# A nanobody against bacterial acylphosphatase

Target, a bacterial acylphosphatase: MVKKRMKIRIYGRVQGVSYRFEARTMARYLGVKGLVKNMADGSVYAEAEAGEKALGGFVSWCRKGPDFARVERVETEEMPVQGDDVFDIKL

Starting nanobody, numbered sequentially rather than by an antibody scheme: QLQLVESGGGLVQPGGSLRLSCEASGFIISNYPLGWYRQAPGKQRELVAFISESGDTDYADSVKGRFTISRDNAKNTVYLQMNSLRPEDTAIYYCAALSAGGPGFLRYWGKGTPVTVSS

All structures and effects on binding described here are computed predictions, not laboratory measurements.

## The CDR loops

Suppose P33L/P103T were introduced, replacing binder prolines that rest on the target's Tyr29 (Pro33, CDR1) and on its Met26 and Gly57 (Pro103, CDR3). What would happen to binding?

Prediction: It would probably weaken, so the start remains the running best. The design cannot be placed reliably on the target. Losing proline's rigidity may loosen the loops, but neither substitution can be singled out.

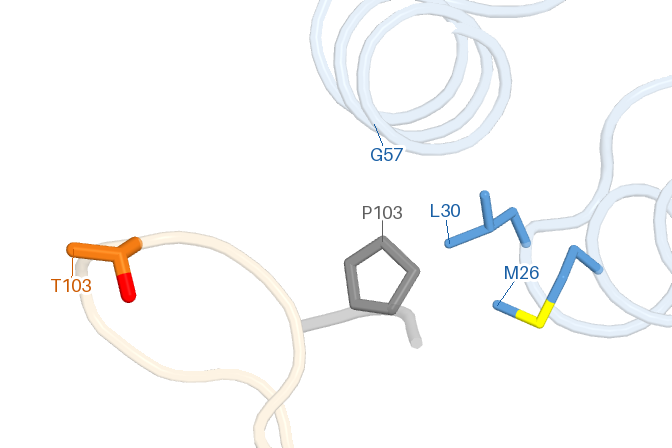
P103T laid onto the earlier pose, with the old side chain gray, the new one orange, and target Met26, Leu30 and Gly57 blue. Each close-up shows one of several predicted models, with close polar atoms joined by dashes; the description keeps to bonds found in a majority of the models.

If G101T/L106E were made, at two CDR3 positions with no stable target contact, would binding suffer?

Prediction: No, it would be expected to improve, and this becomes the running best. Binder Thr101 stays free, while Glu106 grazes target Lys64. The binder's Gly104 gains a backbone hydrogen bond to target Ser60, and its Phe105 settles against target Met26 and Leu30. Together, the substitutions may seat the loop better.

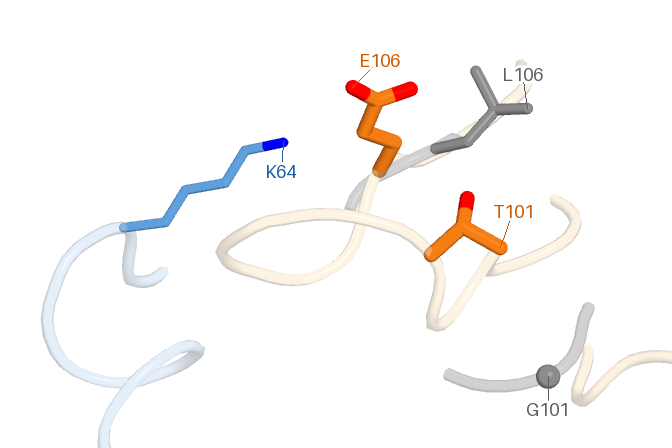
L106E and G101T, with target Lys64.

In CDR2, Glu53 lies against target Tyr29 and hydrogen-bonds to it, while Asp58 forms salt bridges with target Arg24 and Arg28 and a hydrogen bond to Thr25. Is E53L/D58L a gain or a loss?

Prediction: Seemingly a large loss, with no dependable pose. Leucine can form none of those polar bonds, which probably matters beside such a positively charged patch.

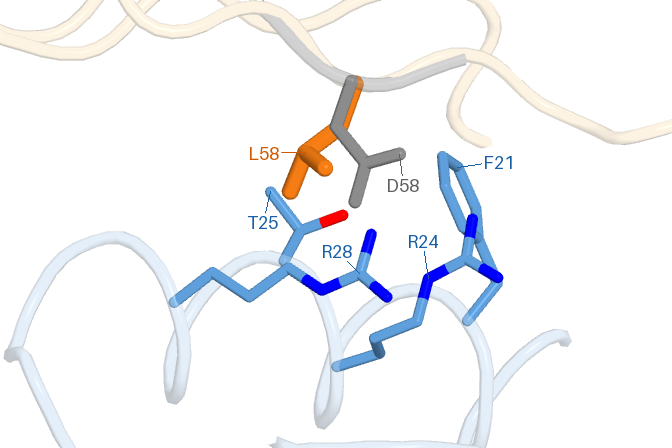
D58L laid onto the earlier pose, with target Phe21, Arg24, Thr25 and Arg28.

## Around CDR3 and the target's Ser60 to Asp67

Binder Arg107 forms salt bridges with target Glu22 and Asp67, though it sits near the target's like-charged Lys64. What would R107S do to binding?

Prediction: It would probably weaken it. Serine makes no lasting contact, and binder Gly104 loses its bond to target Ser60. The two acidic residues appear to favor a long, positive partner.

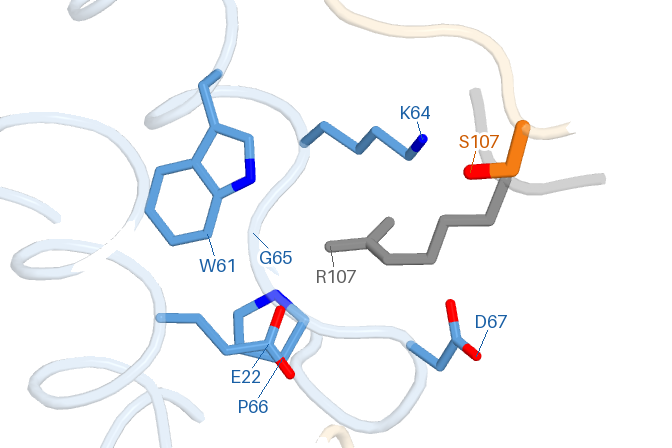
R107S, with target Glu22, Lys64 and Asp67.

Leu98 in CDR3 only brushes target Met26. If L98F were made, would binding suffer?

Prediction: Yes, it likely would. The ring packs against Met26, but the bond from binder Gly104 to target Ser60 disappears, perhaps because the added bulk displaces the loop.

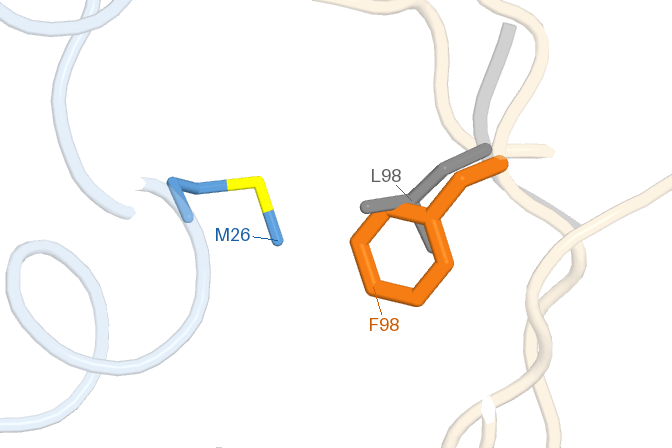
L98F, with target Met26.

Binder Glu53 hydrogen-bonds to target Tyr29, and the backbone of binder Gly104 to target Ser60. Would you call E53D/G104S a gain or a loss?

Prediction: Apparently a loss. Both new residues merely skim their partners, and binder Arg107 no longer packs against target Asp67. Binder Leu98 gains packing on target Met26, presumably too little to replace the hydrogen bonds.

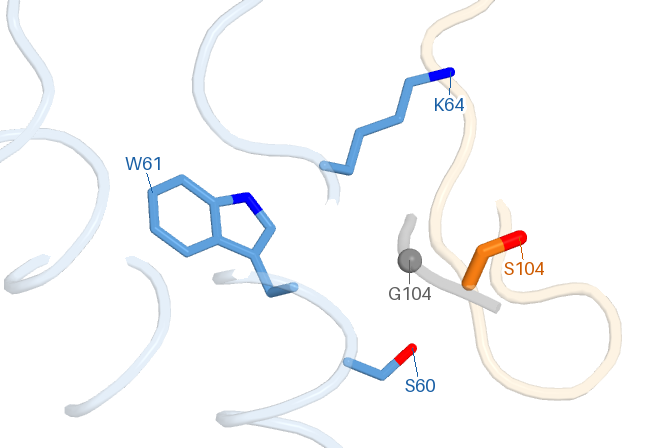
G104S, with target Ser60, Trp61 and Lys64.

Suppose R107Y replaced the binder arginine that bridges target Glu22 and Asp67. How would binding respond?

Prediction: It would probably weaken. The tyrosine just reaches target Trp61. Binder Gln44 picks up target Val17, but binder Phe105 leaves target Leu30. Size apparently cannot stand in for charge.

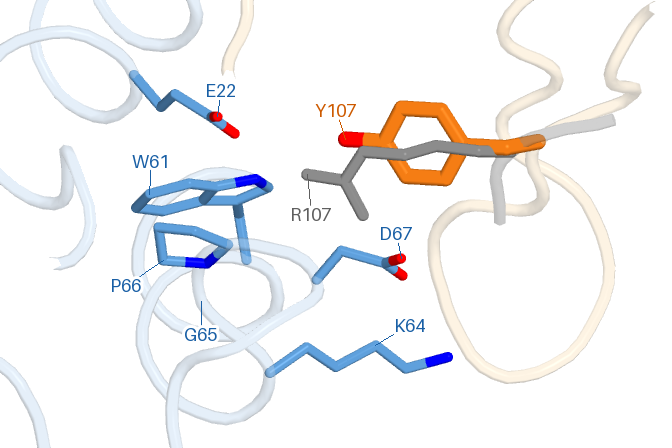
R107Y, with target Glu22, Trp61 and Asp67.

If G104L/R107Q were made, altering both the glycine bonded to target Ser60 and the arginine paired with target Glu22 and Asp67, would binding suffer?

Prediction: Yes, modelled binding suffers badly. Binder Leu104 holds no contact, and Gln107 only grazes target Asp67. Glutamine lacks the charge, and leucine may not fit a backbone shape that glycine allows.

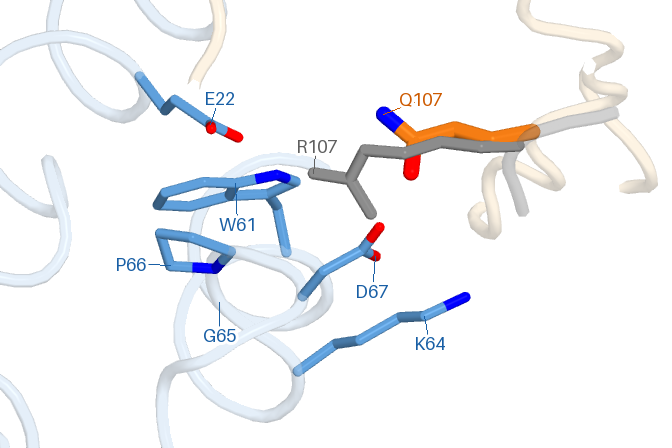
R107Q, with target Glu22, Lys64 and Asp67.

## CDR2 and the target's Thr25 and Tyr29

Binder Phe50 lies against target Thr25 and Tyr29, while binder Gly104 bonds to target Ser60. Is F50T/G104Q a gain or a loss?

Prediction: Seemingly a heavy loss. No trustworthy pose emerges, but threonine is plausibly too small to cover the helix as the ring does, and replacing the glycine may add to the cost.

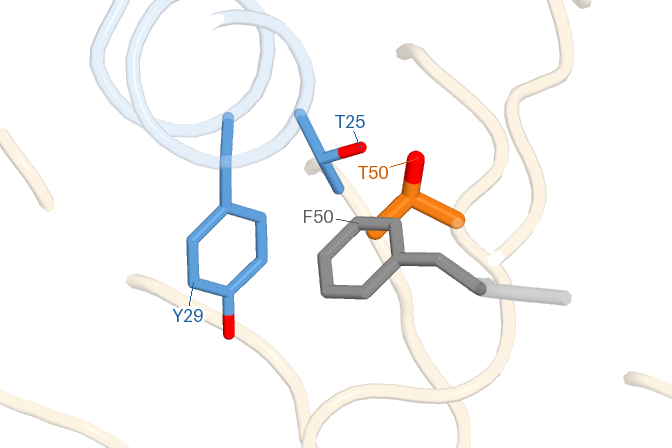
F50T, with target Thr25 and Tyr29.

Binder Phe50 and Glu53 both press on target Tyr29. What would happen to binding with F50S/E53V?

Prediction: It would probably weaken sharply, again without a reliable pose. Removing an aromatic ring and a hydrogen-bond partner together may leave that tyrosine poorly held.

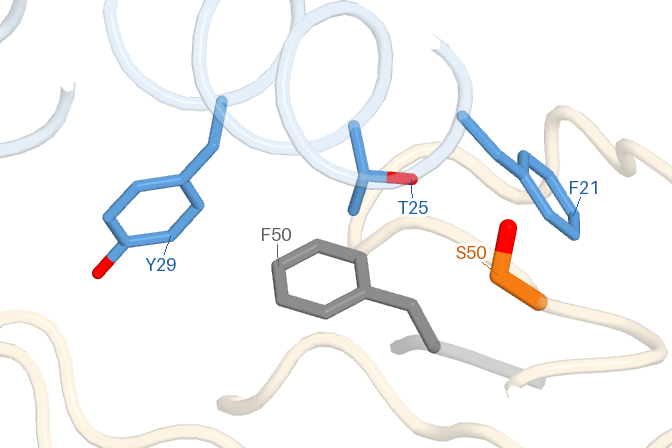
F50S, with target Phe21, Thr25 and Tyr29.

## The tip of CDR3

Binder Gly102 has no consistent contact with the target. If G102S were made, would binding suffer?

Prediction: No, it would likely improve, and G102S joins the running best. The serine makes no stable contact either. Binder Asp58 gains packing on target Thr25, while binder Arg107 loses its packing on target Asp67. These contacts do not clearly explain the gain.

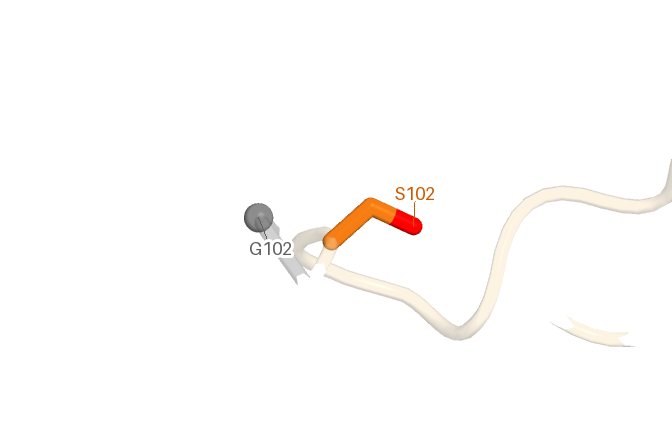
G102S, with no target residue near enough to draw.

Binder Ala100 lightly touches target Tyr29, and binder Pro103 now skims target Ser60. Is A100V/P103T a gain or a loss?

Prediction: Seemingly a gain, and both substitutions are carried forward. Binder Val100 nestles among target Met26, Tyr29, Leu30 and Gly57, while Thr103 still only skims Ser60. Binder Ser102 gains packing on target Gly56 and a backbone bond to Ser60, and framework Arg45 pairs with target Asp67. In exchange, binder Asp58 and Tyr59 release target Arg24, and binder Phe105 leaves Met26. Valine filling a hydrophobic patch is the likeliest reason, though it is not tested alone.

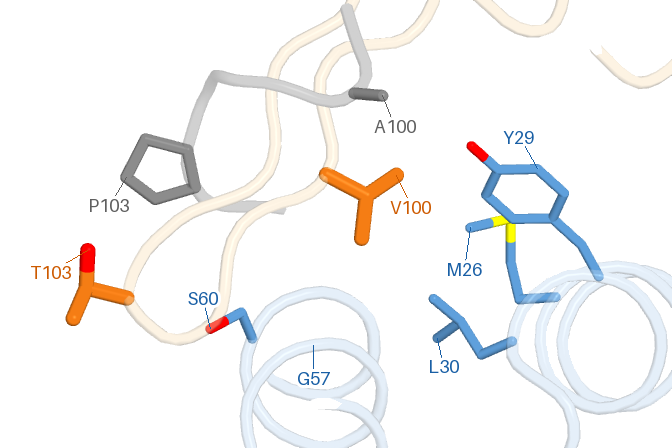
A100V and P103T, with target Met26, Tyr29, Leu30, Gly57 and Ser60.

Binder Ser102 meets target Gly56 and Ser60, and binder Arg107 now pairs with target Glu22, bonds to the Gly65 backbone and rests on Pro66. Suppose S102N/R107Q were introduced: what would follow?

Prediction: Binding would probably fall steeply. Asparagine keeps serine's contacts, but glutamine only brushes target Lys64. Binder Phe105 and Glu106 lose their bonds to that lysine, and Val100 leaves target Tyr29, although binder Asp58 regains target Arg24. The earlier designs suggest that losing the arginine is the main cost.

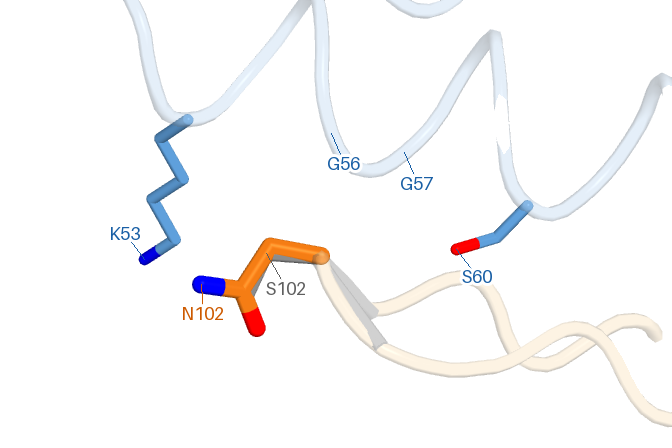
S102N, with target Lys53, Gly56, Gly57 and Ser60.

## CDR2 and CDR3 along the target's helices

Asp56 in CDR2 has no regular partner on the target. Would binding suffer with D56R?

Prediction: No, it would be expected to hold steady, and the running best stays as it is. The new arginine scarcely reaches target Arg28, so its charge may matter little.

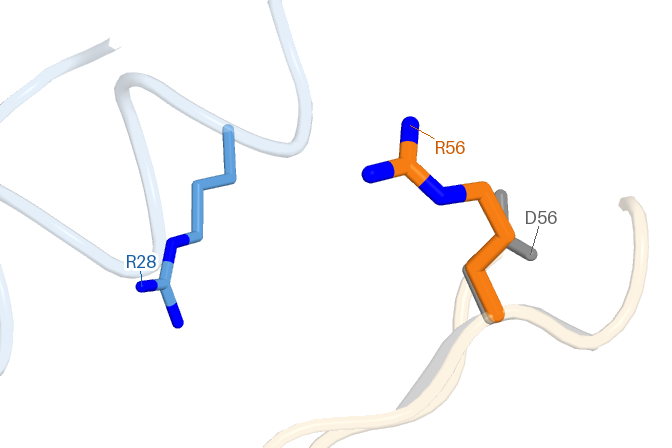
D56R, with target Arg28.

Binder Glu53 bonds to target Tyr29, and binder Ser102 contacts target Gly56 and Ser60. Is E53T/S102E a gain or a loss?

Prediction: Seemingly a wash, and neither is kept. Threonine only grazes Tyr29, while glutamate packs against target Lys53 and keeps the backbone bond to Ser60. Binder Thr101 also bonds to Ser60, but some packing on target Val17, Thr25 and Tyr29 is lost. Gains and losses may cancel.

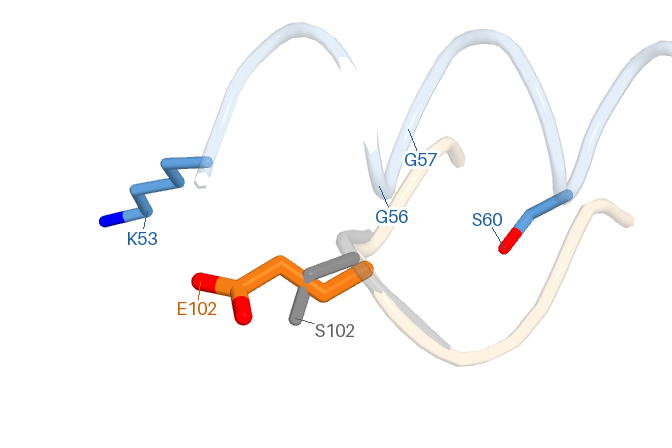
S102E, with target Lys53, Gly56, Gly57 and Ser60.

Binder Val100 sits in the patch around target Met26, and binder Glu106 forms a salt bridge with target Lys64. What would V100I/E106M do to binding?

Prediction: It would probably weaken it. Isoleucine keeps most of the patch but misses Met26, methionine finds no partner, and binder Phe105 loses its backbone bond to Lys64. New framework contacts with target Phe68 and Glu22 apparently do not compensate.

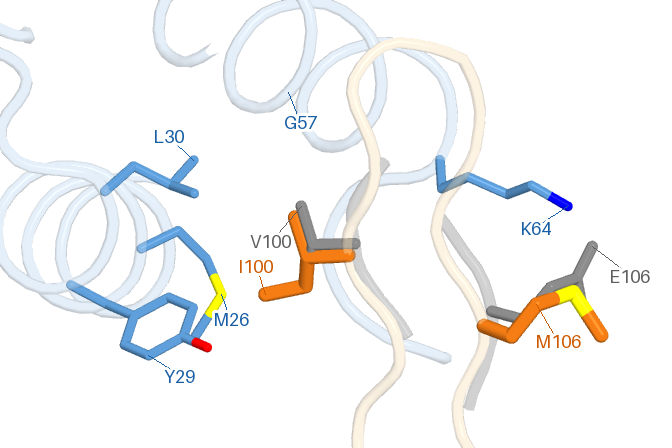
V100I and E106M, with target Met26, Tyr29, Leu30, Gly57 and Lys64.

Binder Thr101 skims target Gly56, Gly57 and Ser60, while binder Arg107 holds target Glu22, Gly65 and Pro66. If T101V/R107G were made, would binding suffer?

Prediction: Yes, a severe drop is expected. Neither new residue keeps a contact, and binder Val100 slips off target Met26, Leu30 and Gly57, even as CDR2 regains target Arg24. Without the arginine as an anchor, CDR3 may shift.

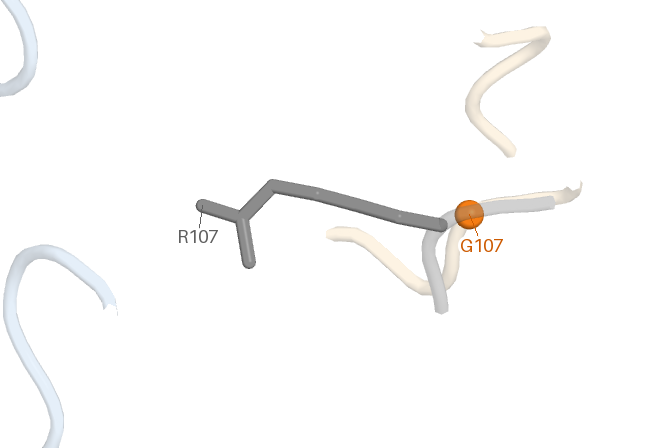
R107G, with the old binder laid onto the new pose and no target residue near enough to draw.

Is E53Y, replacing the binder glutamate that packs and hydrogen-bonds with target Tyr29, a gain or a loss?

Prediction: Seemingly a large loss. The new ring still lies against Tyr29, without the hydrogen bond. Since the design with Thr53 also lacks that bond yet holds steady, tyrosine's bulk may be part of the problem.

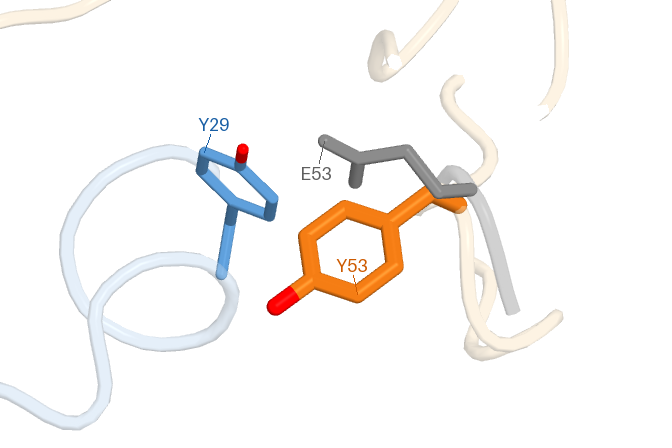
E53Y, with target Tyr29.

## The whole interface

The best design overall carries A100V/G101T/G102S/P103T/L106E. Its interface is confidently modelled, and it is predicted to bind far better than the start.

Its sequence: QLQLVESGGGLVQPGGSLRLSCEASGFIISNYPLGWYRQAPGKQRELVAFISESGDTDYADSVKGRFTISRDNAKNTVYLQMNSLRPEDTAIYYCAALSVTSTGFERYWGKGTPVTVSS

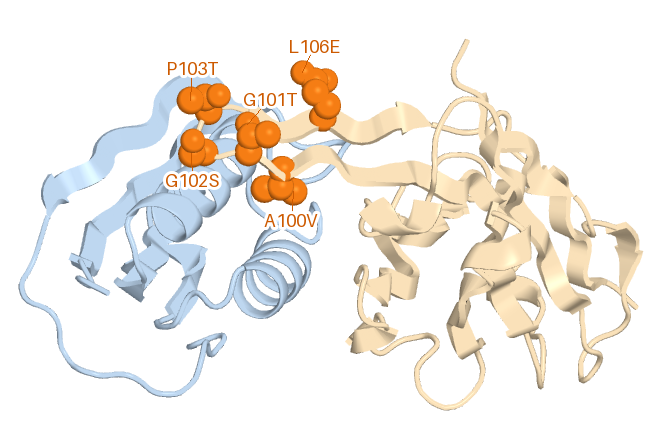
The final complex, with the target pale blue, the binder pale orange, and side chains that differ from the start as orange spheres.

What does this target want from a binder? In CDR3, the predictions favor a compact hydrophobic residue, Val100, against target Met26, Tyr29, Leu30 and Gly57, along with backbone bonds from binder Ser102 and Gly104 to target Ser60. They also favor complementary charges: binder Glu106 for target Lys64, and especially binder Arg107 for target Glu22. In CDR2, they favor aromatic Phe50 and a modestly sized polar residue such as Glu53 around target Tyr29, with acidic Asp58 facing target Arg28.

The predictions argue against aromatic rings at binder positions 53 and 98, and against any tested replacement of Arg107. Designs that replace binder Pro33, Phe50, Asp58 or Gly104 also fare worse, though those positions are changed only in pairs, so their individual roles are less certain.